The target was a bacterial DUF4242 domain-containing protein.

Target sequence: MANKKTYKKSQLNTYLIERNIPEAGKLSKDQLQGISEKSCNVLKTMGSGIEWIHSYVAENKVYCIYKAENEELILRHAKEGGFPADKITIVSNVIDPGTAKEK

Starting nanobody, numbered sequentially along the chain: EVQLVESGGGVVQPGGSLRLSCAASGFTLGNLNVYWYRQAAGIERELIASIIPGFVIRYVDSVKGRFTISRDNSENTMYLQMNSLRAEDTGLYYCATSAWLGRGSREVWGQGTLVTVSS

Co-folded model of the target and the binder:
């Protein structure tokens, strides 16, 4: 007897991906737009188990925040897009000034 | 075994041309980031050309209009076409990429090929 499971659709982990991209800080607005389009196009093929939140572009690194069901989806997105994925870290918590006001 | 091997370096007169090749083995270049660096004596290694995702090609100002980076996936090889060479282009030229090796990516570097521009 097969049991049809009900899942919460928001069961995603948060990941920080570090990508070594020499001179990333020198990319123009148009170049960053092109890279972003590539990322979005790959994500279109991958369904709802992975979501790009935002990225920080620094001098020689890009730090990306993703939500995903598992690390394998992060790796598959990176491999399909040609993006480096030098370090992938699961994020346990996010804090900000509002955290200081919580009880 | 994962390798990048440069070739095509040599001695050339000012104003001349060379084409450097960088063949990958043990992995596929595909859509990976590809880079050329150069290192003159006594100077830190300098990124001079790159191809990154989204088909973004960048050059350092000193080589713009003279050098062209490219890749040929059927040969699993990246190239640097160097035209209008100058004495200041003399140095050791390295190719590099961010390759998939197991879980995640890491940089893979060639051993370098020497370019000497002199009369």

All structures were modeled, and every statement about binding is a prediction drawn from them rather than a measurement.

The first mutant combined N33->P + P53->A in the nanobody. N33, in CDR1, had rested against target P84, and P53, in CDR2, against target F83. The pair was predicted to improve binding and became the parent sequence. P33 only grazed target G82, while A53 kept the F83 contact and made a backbone hydrogen bond to target K38. Nearby, binder F55 settled onto the target helix at G34, I35 and K38. Removing the rigid proline may have let CDR2 fit this helix more closely, though neither swap was tested alone.

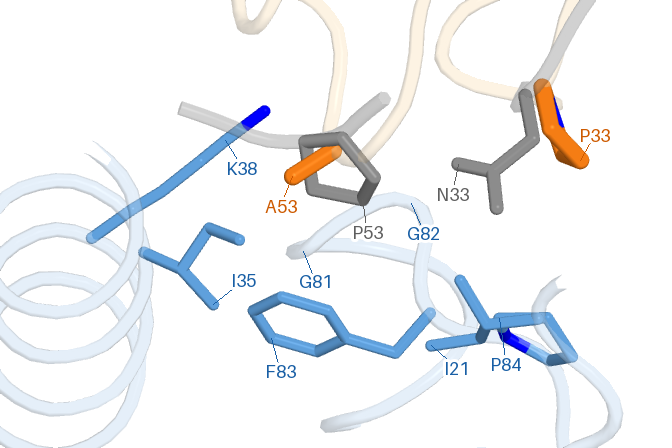
N33->P + P53->A near target I21, I35, K38 and G81 to P84, with old side chains in gray, new ones in orange and target residues in blue. The close-ups each come from a single predicted structure, whose polar contacts are dashed; the discussion ignores those that don't recur across predictions.

F55->D + R58->S changed two CDR2 residues. F55 had covered target G34, I35 and K38, while R58 had formed a salt bridge with target E23 and lain along K26 and Q31. Predicted binding was essentially unchanged, and the parent sequence stayed. D55 found no lasting partner and binder A53 lost its hydrogen bond, but S58 and the backbone of binder I57 both hydrogen-bonded to target Q31, perhaps offsetting the losses.

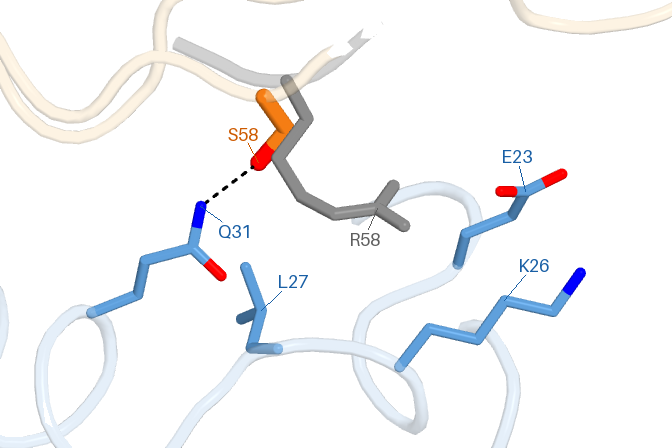
R58->S beside target E23, K26, L27 and Q31.

F55->I replaced the ring lying over target G34, I35 and K38. The swap was computed to be neutral and was not kept. I55 made only faint contact, but binder V56 reached target G34 and the I57 backbone bonded to target Q31, suggesting that neighbors could compensate.

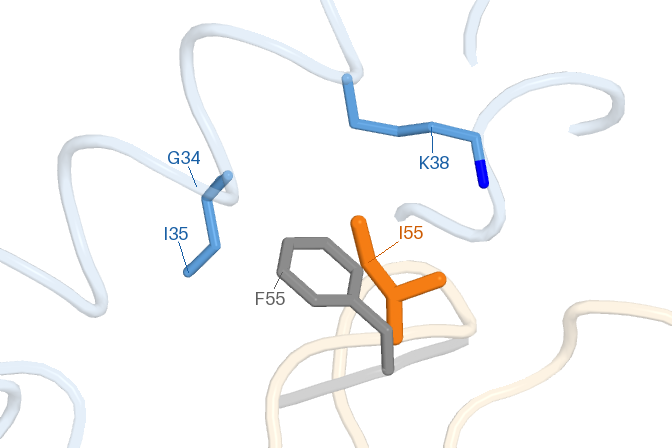
F55->I beside target G34, I35 and K38.

S105->R altered a CDR3 serine that had paired backbone to backbone with target A85 and made further hydrogen bonds to the main chain of A85 and D86. It was predicted to destabilize the complex greatly. R105 formed a salt bridge with D86, but those hydrogen bonds vanished, as did the bridge from binder R103 to target E71. The long side chain probably disrupted the close approach of the two backbones.

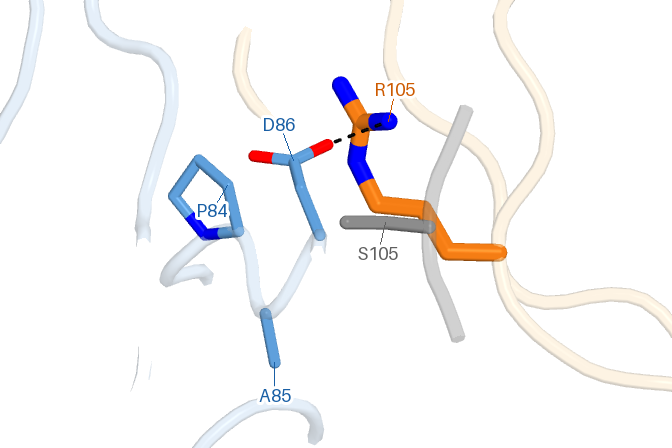
S105->R beside target P84, A85 and D86.

R58->H exchanged the arginine that bridged to target E23 and touched K26 and Q31. Computed binding stayed about level, so the parent sequence was retained. H58 hydrogen-bonded to E23 and leaned on target L27, and the binder I57 backbone bonded to Q31. Hydrogen bonds could apparently stand in for the salt bridge.

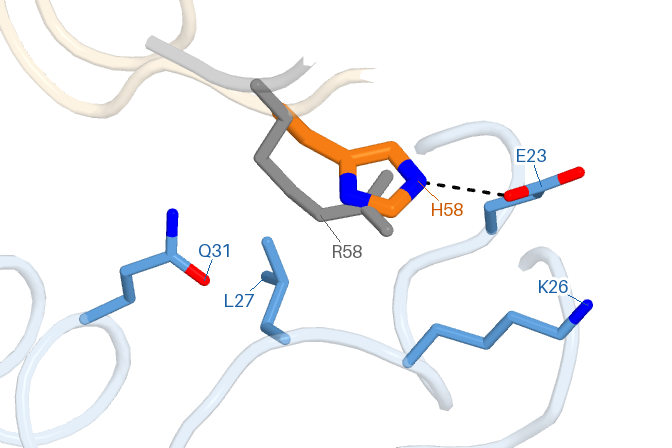
R58->H beside target E23, K26, L27 and Q31.

R58->V put a short, nonpolar side chain in place of the same partner of target E23, K26 and Q31. This mutant was predicted to impair binding. V58 merely brushed target L27 and Q31. Unlike serine or histidine, it offered no polar bond to replace the salt bridge, which likely explained the difference.

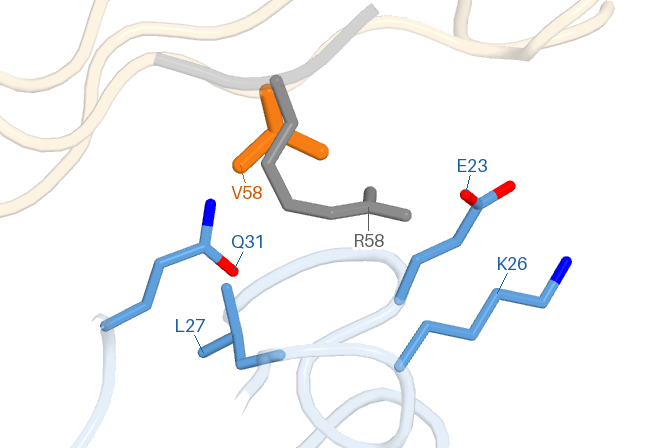
R58->V beside target E23, K26, L27 and Q31.

R103->S shortened the CDR3 residue that formed a salt bridge with target E71. The swap was computed to be unfavorable. S103 scarcely reached target E71 and L75, so this acidic end of the helix seemed to call for a long, positively charged partner.

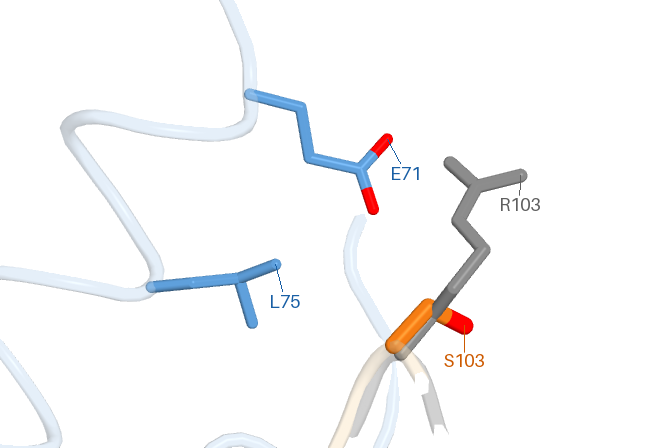
R103->S beside target E71 and L75.

N31->F replaced a CDR1 asparagine that hydrogen-bonded to the backbone of target E80. It was predicted to destabilize the complex. The ring only skimmed target K38, E80 and G82, presumably burying too little surface to repay the lost hydrogen bond.

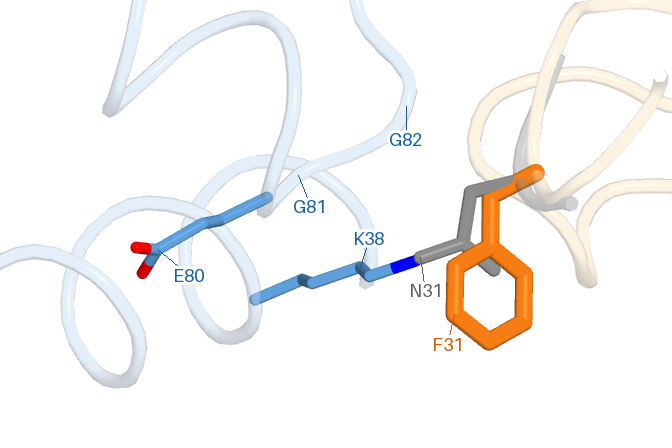
N31->F beside target K38, E80, G81 and G82.

I52->E + A53->S changed adjacent CDR2 residues. I52 had nestled against target I21 and L27, while A53 had touched target F83 and bonded to K38. The mutant was predicted to impair binding severely. E52 made little contact, S53 kept F83 but lost the K38 bond, and binder R58 gave up its salt bridge to target E23 for backbone hydrogen bonds. Placing a charge against a hydrophobic patch was a plausible cause, although the two swaps were not separated.

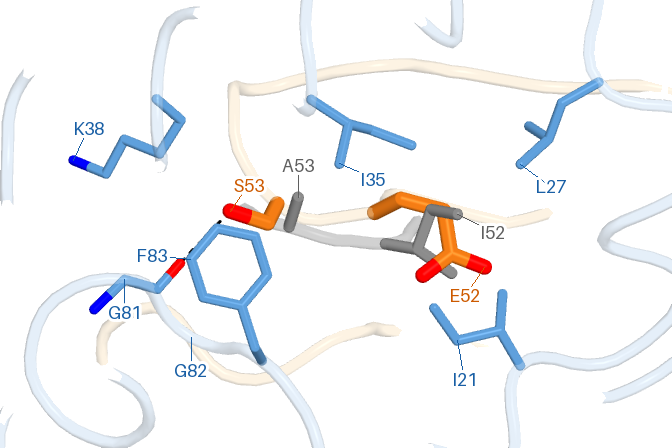
I52->E + A53->S among target I21, L27, I35, K38 and F83.

S105->K substituted lysine for the serine bonded to the main chain of target A85 and D86. It was computed to be strongly unfavorable. Like arginine, K105 gained a salt bridge with D86 while the hydrogen bonds disappeared and binder R103 lost its bridge to target E71. Binder W100 also slipped off target A78. The new charge pair seemed a poor trade for a well-seated CDR3.

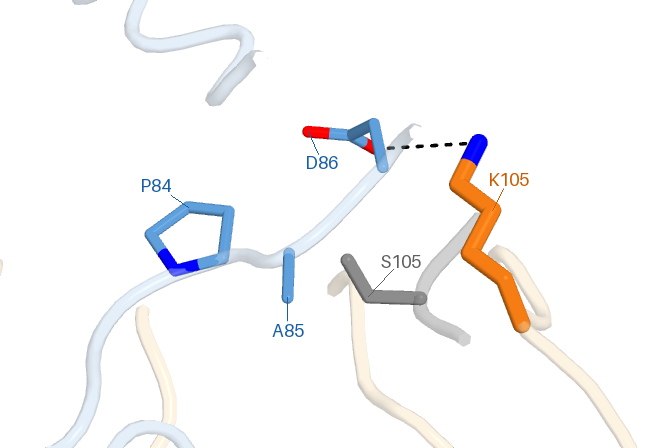
S105->K beside target P84, A85 and D86.

S105->N placed an amide where serine had held the backbone of target A85 and D86. The swap was predicted to impair binding, though less than arginine or lysine had. N105 touched target P84 and A85 and still hydrogen-bonded to A85, but the backbone pairing and the D86 bond were gone. Even asparagine may have been too long for this spot.

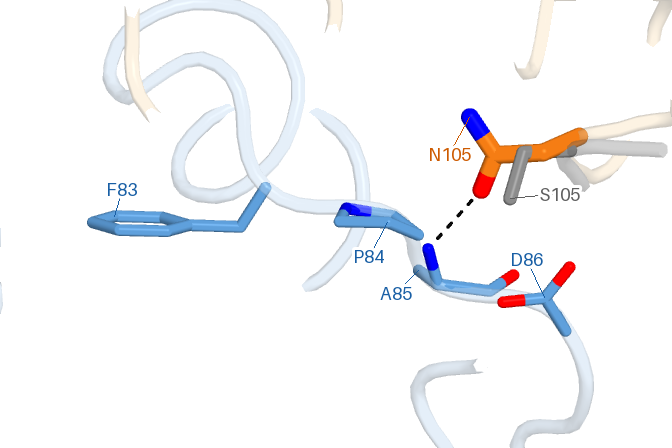
S105->N beside target F83, P84, A85 and D86.

Y35->F + R58->K altered a CDR1 tyrosine resting on target P22 and the arginine that engaged target E23, K26 and Q31. Together they were predicted to destabilize the complex. F35 still met P22, whereas K58 retained only K26. Losing the polar link at position 58 would fit the valine result, but a role for the tyrosine hydroxyl could not be excluded.

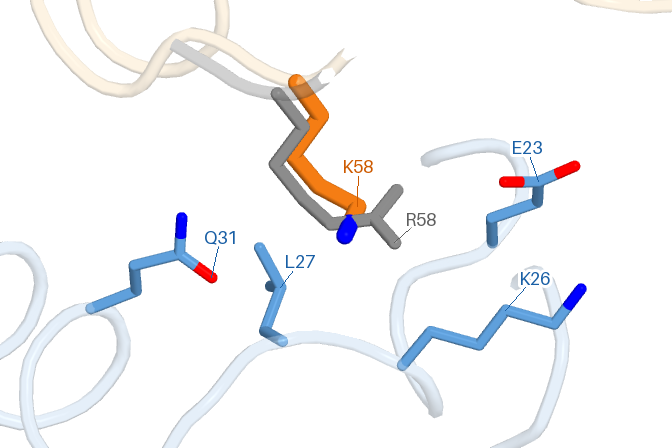
R58->K beside target E23, K26, L27 and Q31.

A53->W enlarged the residue that touched target F83 and bonded through its backbone to K38. It was computed to be highly unfavorable. W53 kept both interactions and added target I21 and I35, while binder I52 lost I21. The contacts alone did not explain so large a penalty, though the indole may have crowded the site.

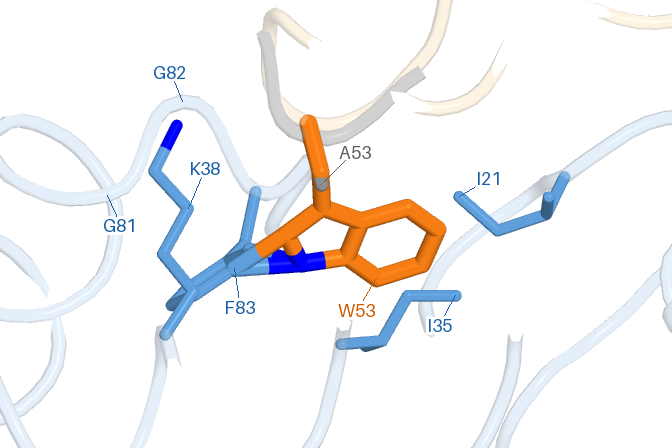
A53->W among target I21, I35, K38 and G81 to F83.

F55->L + S98->M replaced the ring on target G34, I35 and K38 and a CDR3 serine against target P84. The pair was predicted to leave binding about the same and was not carried forward. L55 loosened from the helix and binder A53 lost its hydrogen bond, while M98 spanned target F83 and P84 and binder V56 and I57 gained helix contacts. The gains and losses may have canceled.

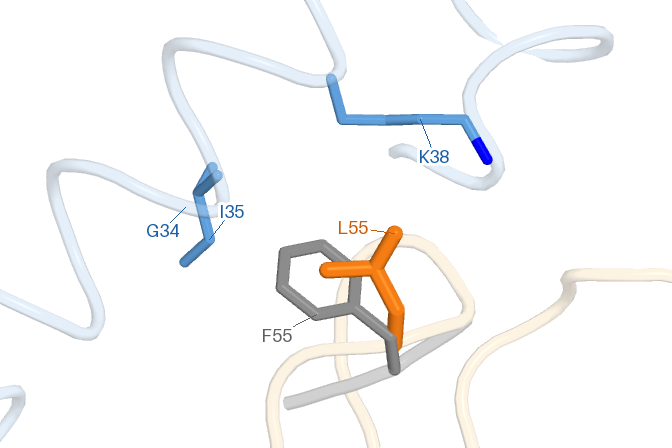
F55->L beside target G34, I35 and K38.

S105->T added a methyl group to the serine bonded to target A85 and D86. It was predicted to stabilize the complex and entered the parent sequence. T105 preserved the backbone pairing and the other hydrogen bonds, pressed against target P84 and made an additional hydrogen bond to D86. Unlike the longer replacements, threonine kept a hydroxyl close to the main chain, which probably allowed extra packing without disturbing the loop.

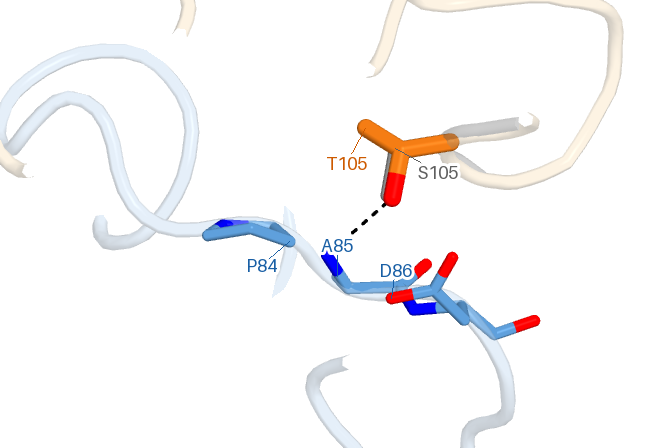
S105->T beside target P84, A85 and D86.

G104->W gave a side chain to a CDR3 position that had only brushed target A85. The swap was computed to make little difference, and the parent sequence kept its glycine. W104 lay against target D86, suggesting that there was room for bulk but little reward for bulk alone.

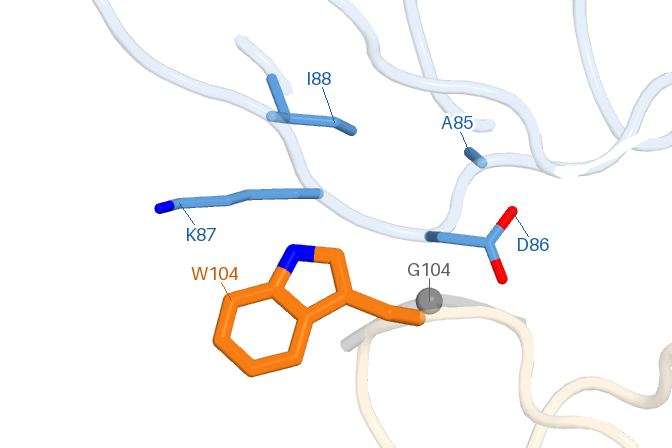
G104->W beside target A85, D86, K87 and I88.

G104->R replaced the same glycine, with its slight contact to target A85. This mutant was predicted to improve binding and became the parent sequence. R104 formed a salt bridge with target E71 and stretched along D86 and I88, while binder R103 gained contact with target L75. Given the tryptophan result, the benefit likely came from positive charge and reach on this acidic surface.

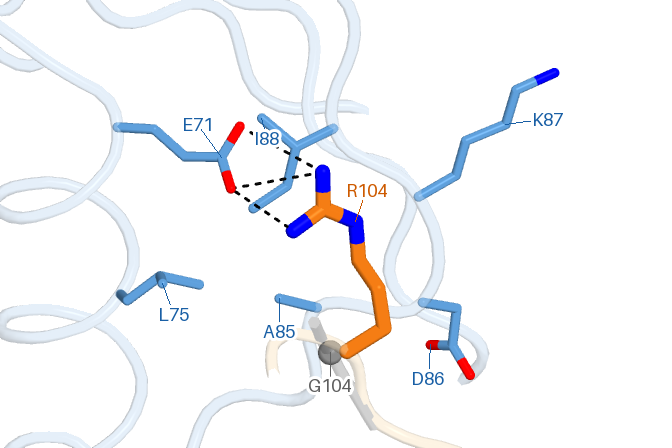
G104->R among target E71, L75 and A85 to I88.

R106->K exchanged a CDR3 arginine that hardly reached target D86. Predicted binding was about the same, and the swap was not adopted. K106 was just as loosely engaged, as might be expected at the rim of the interface.

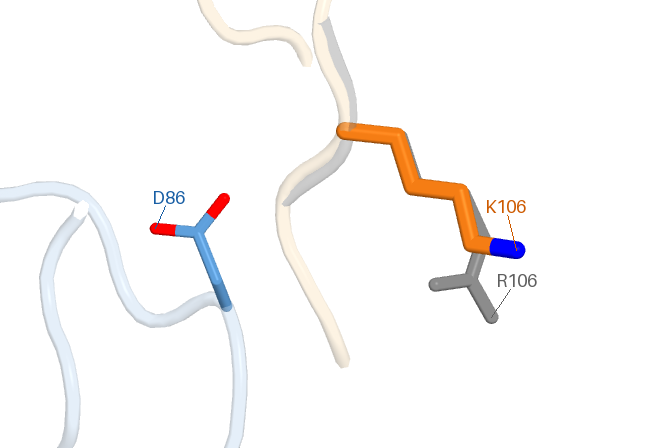
R106->K beside target D86.

The best design of the series carried N33->P + P53->A + G104->R + S105->T, which together were predicted to improve binding greatly over the start.

Final nanobody: EVQLVESGGGVVQPGGSLRLSCAASGFTLGNLPVYWYRQAAGIERELIASIIAGFVIRYVDSVKGRFTISRDNSENTMYLQMNSLRAEDTGLYYCATSAWLGRRTREVWGQGTLVTVSS

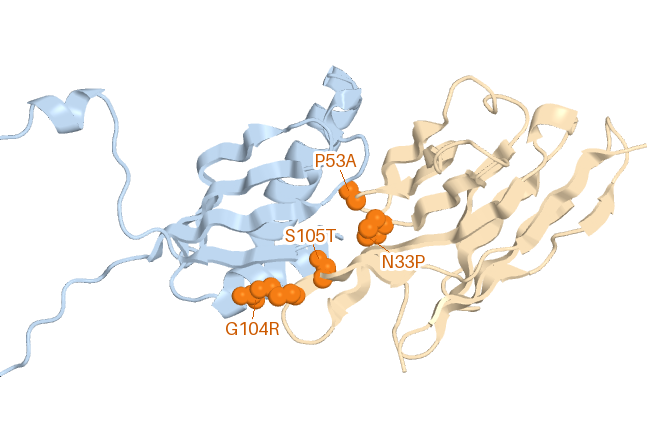
The final complex, with the target in pale blue, the binder in pale orange and side chains that differ from the start as orange spheres.

Overall, the predictions favored a CDR3 paired closely with the backbone of the target's P84 to D86 stretch. That called for a small hydroxyl side chain at binder position 105, preferably threonine, and was complemented by arginines at 103 and 104 facing the acidic patch around target E71 and E72. Binder W100 covered target L75, A78, K79 and A85, although it was never varied.

In CDR2, the models favored hydrophobic I52 against target I21 and L27, a small residue at 53 beside target F83, and a side chain at 58 that made a polar bond to target E23 or Q31. In CDR1, they favored keeping the hydrogen bond from N31 to the backbone of target E80. Binder positions 55 and 106 tolerated the swaps tried. The predictions argued against longer side chains at 105, a bulky ring at 53, trading a polar bond for a loosely fitting hydrophobic group and, less certainly, a negative charge at 52.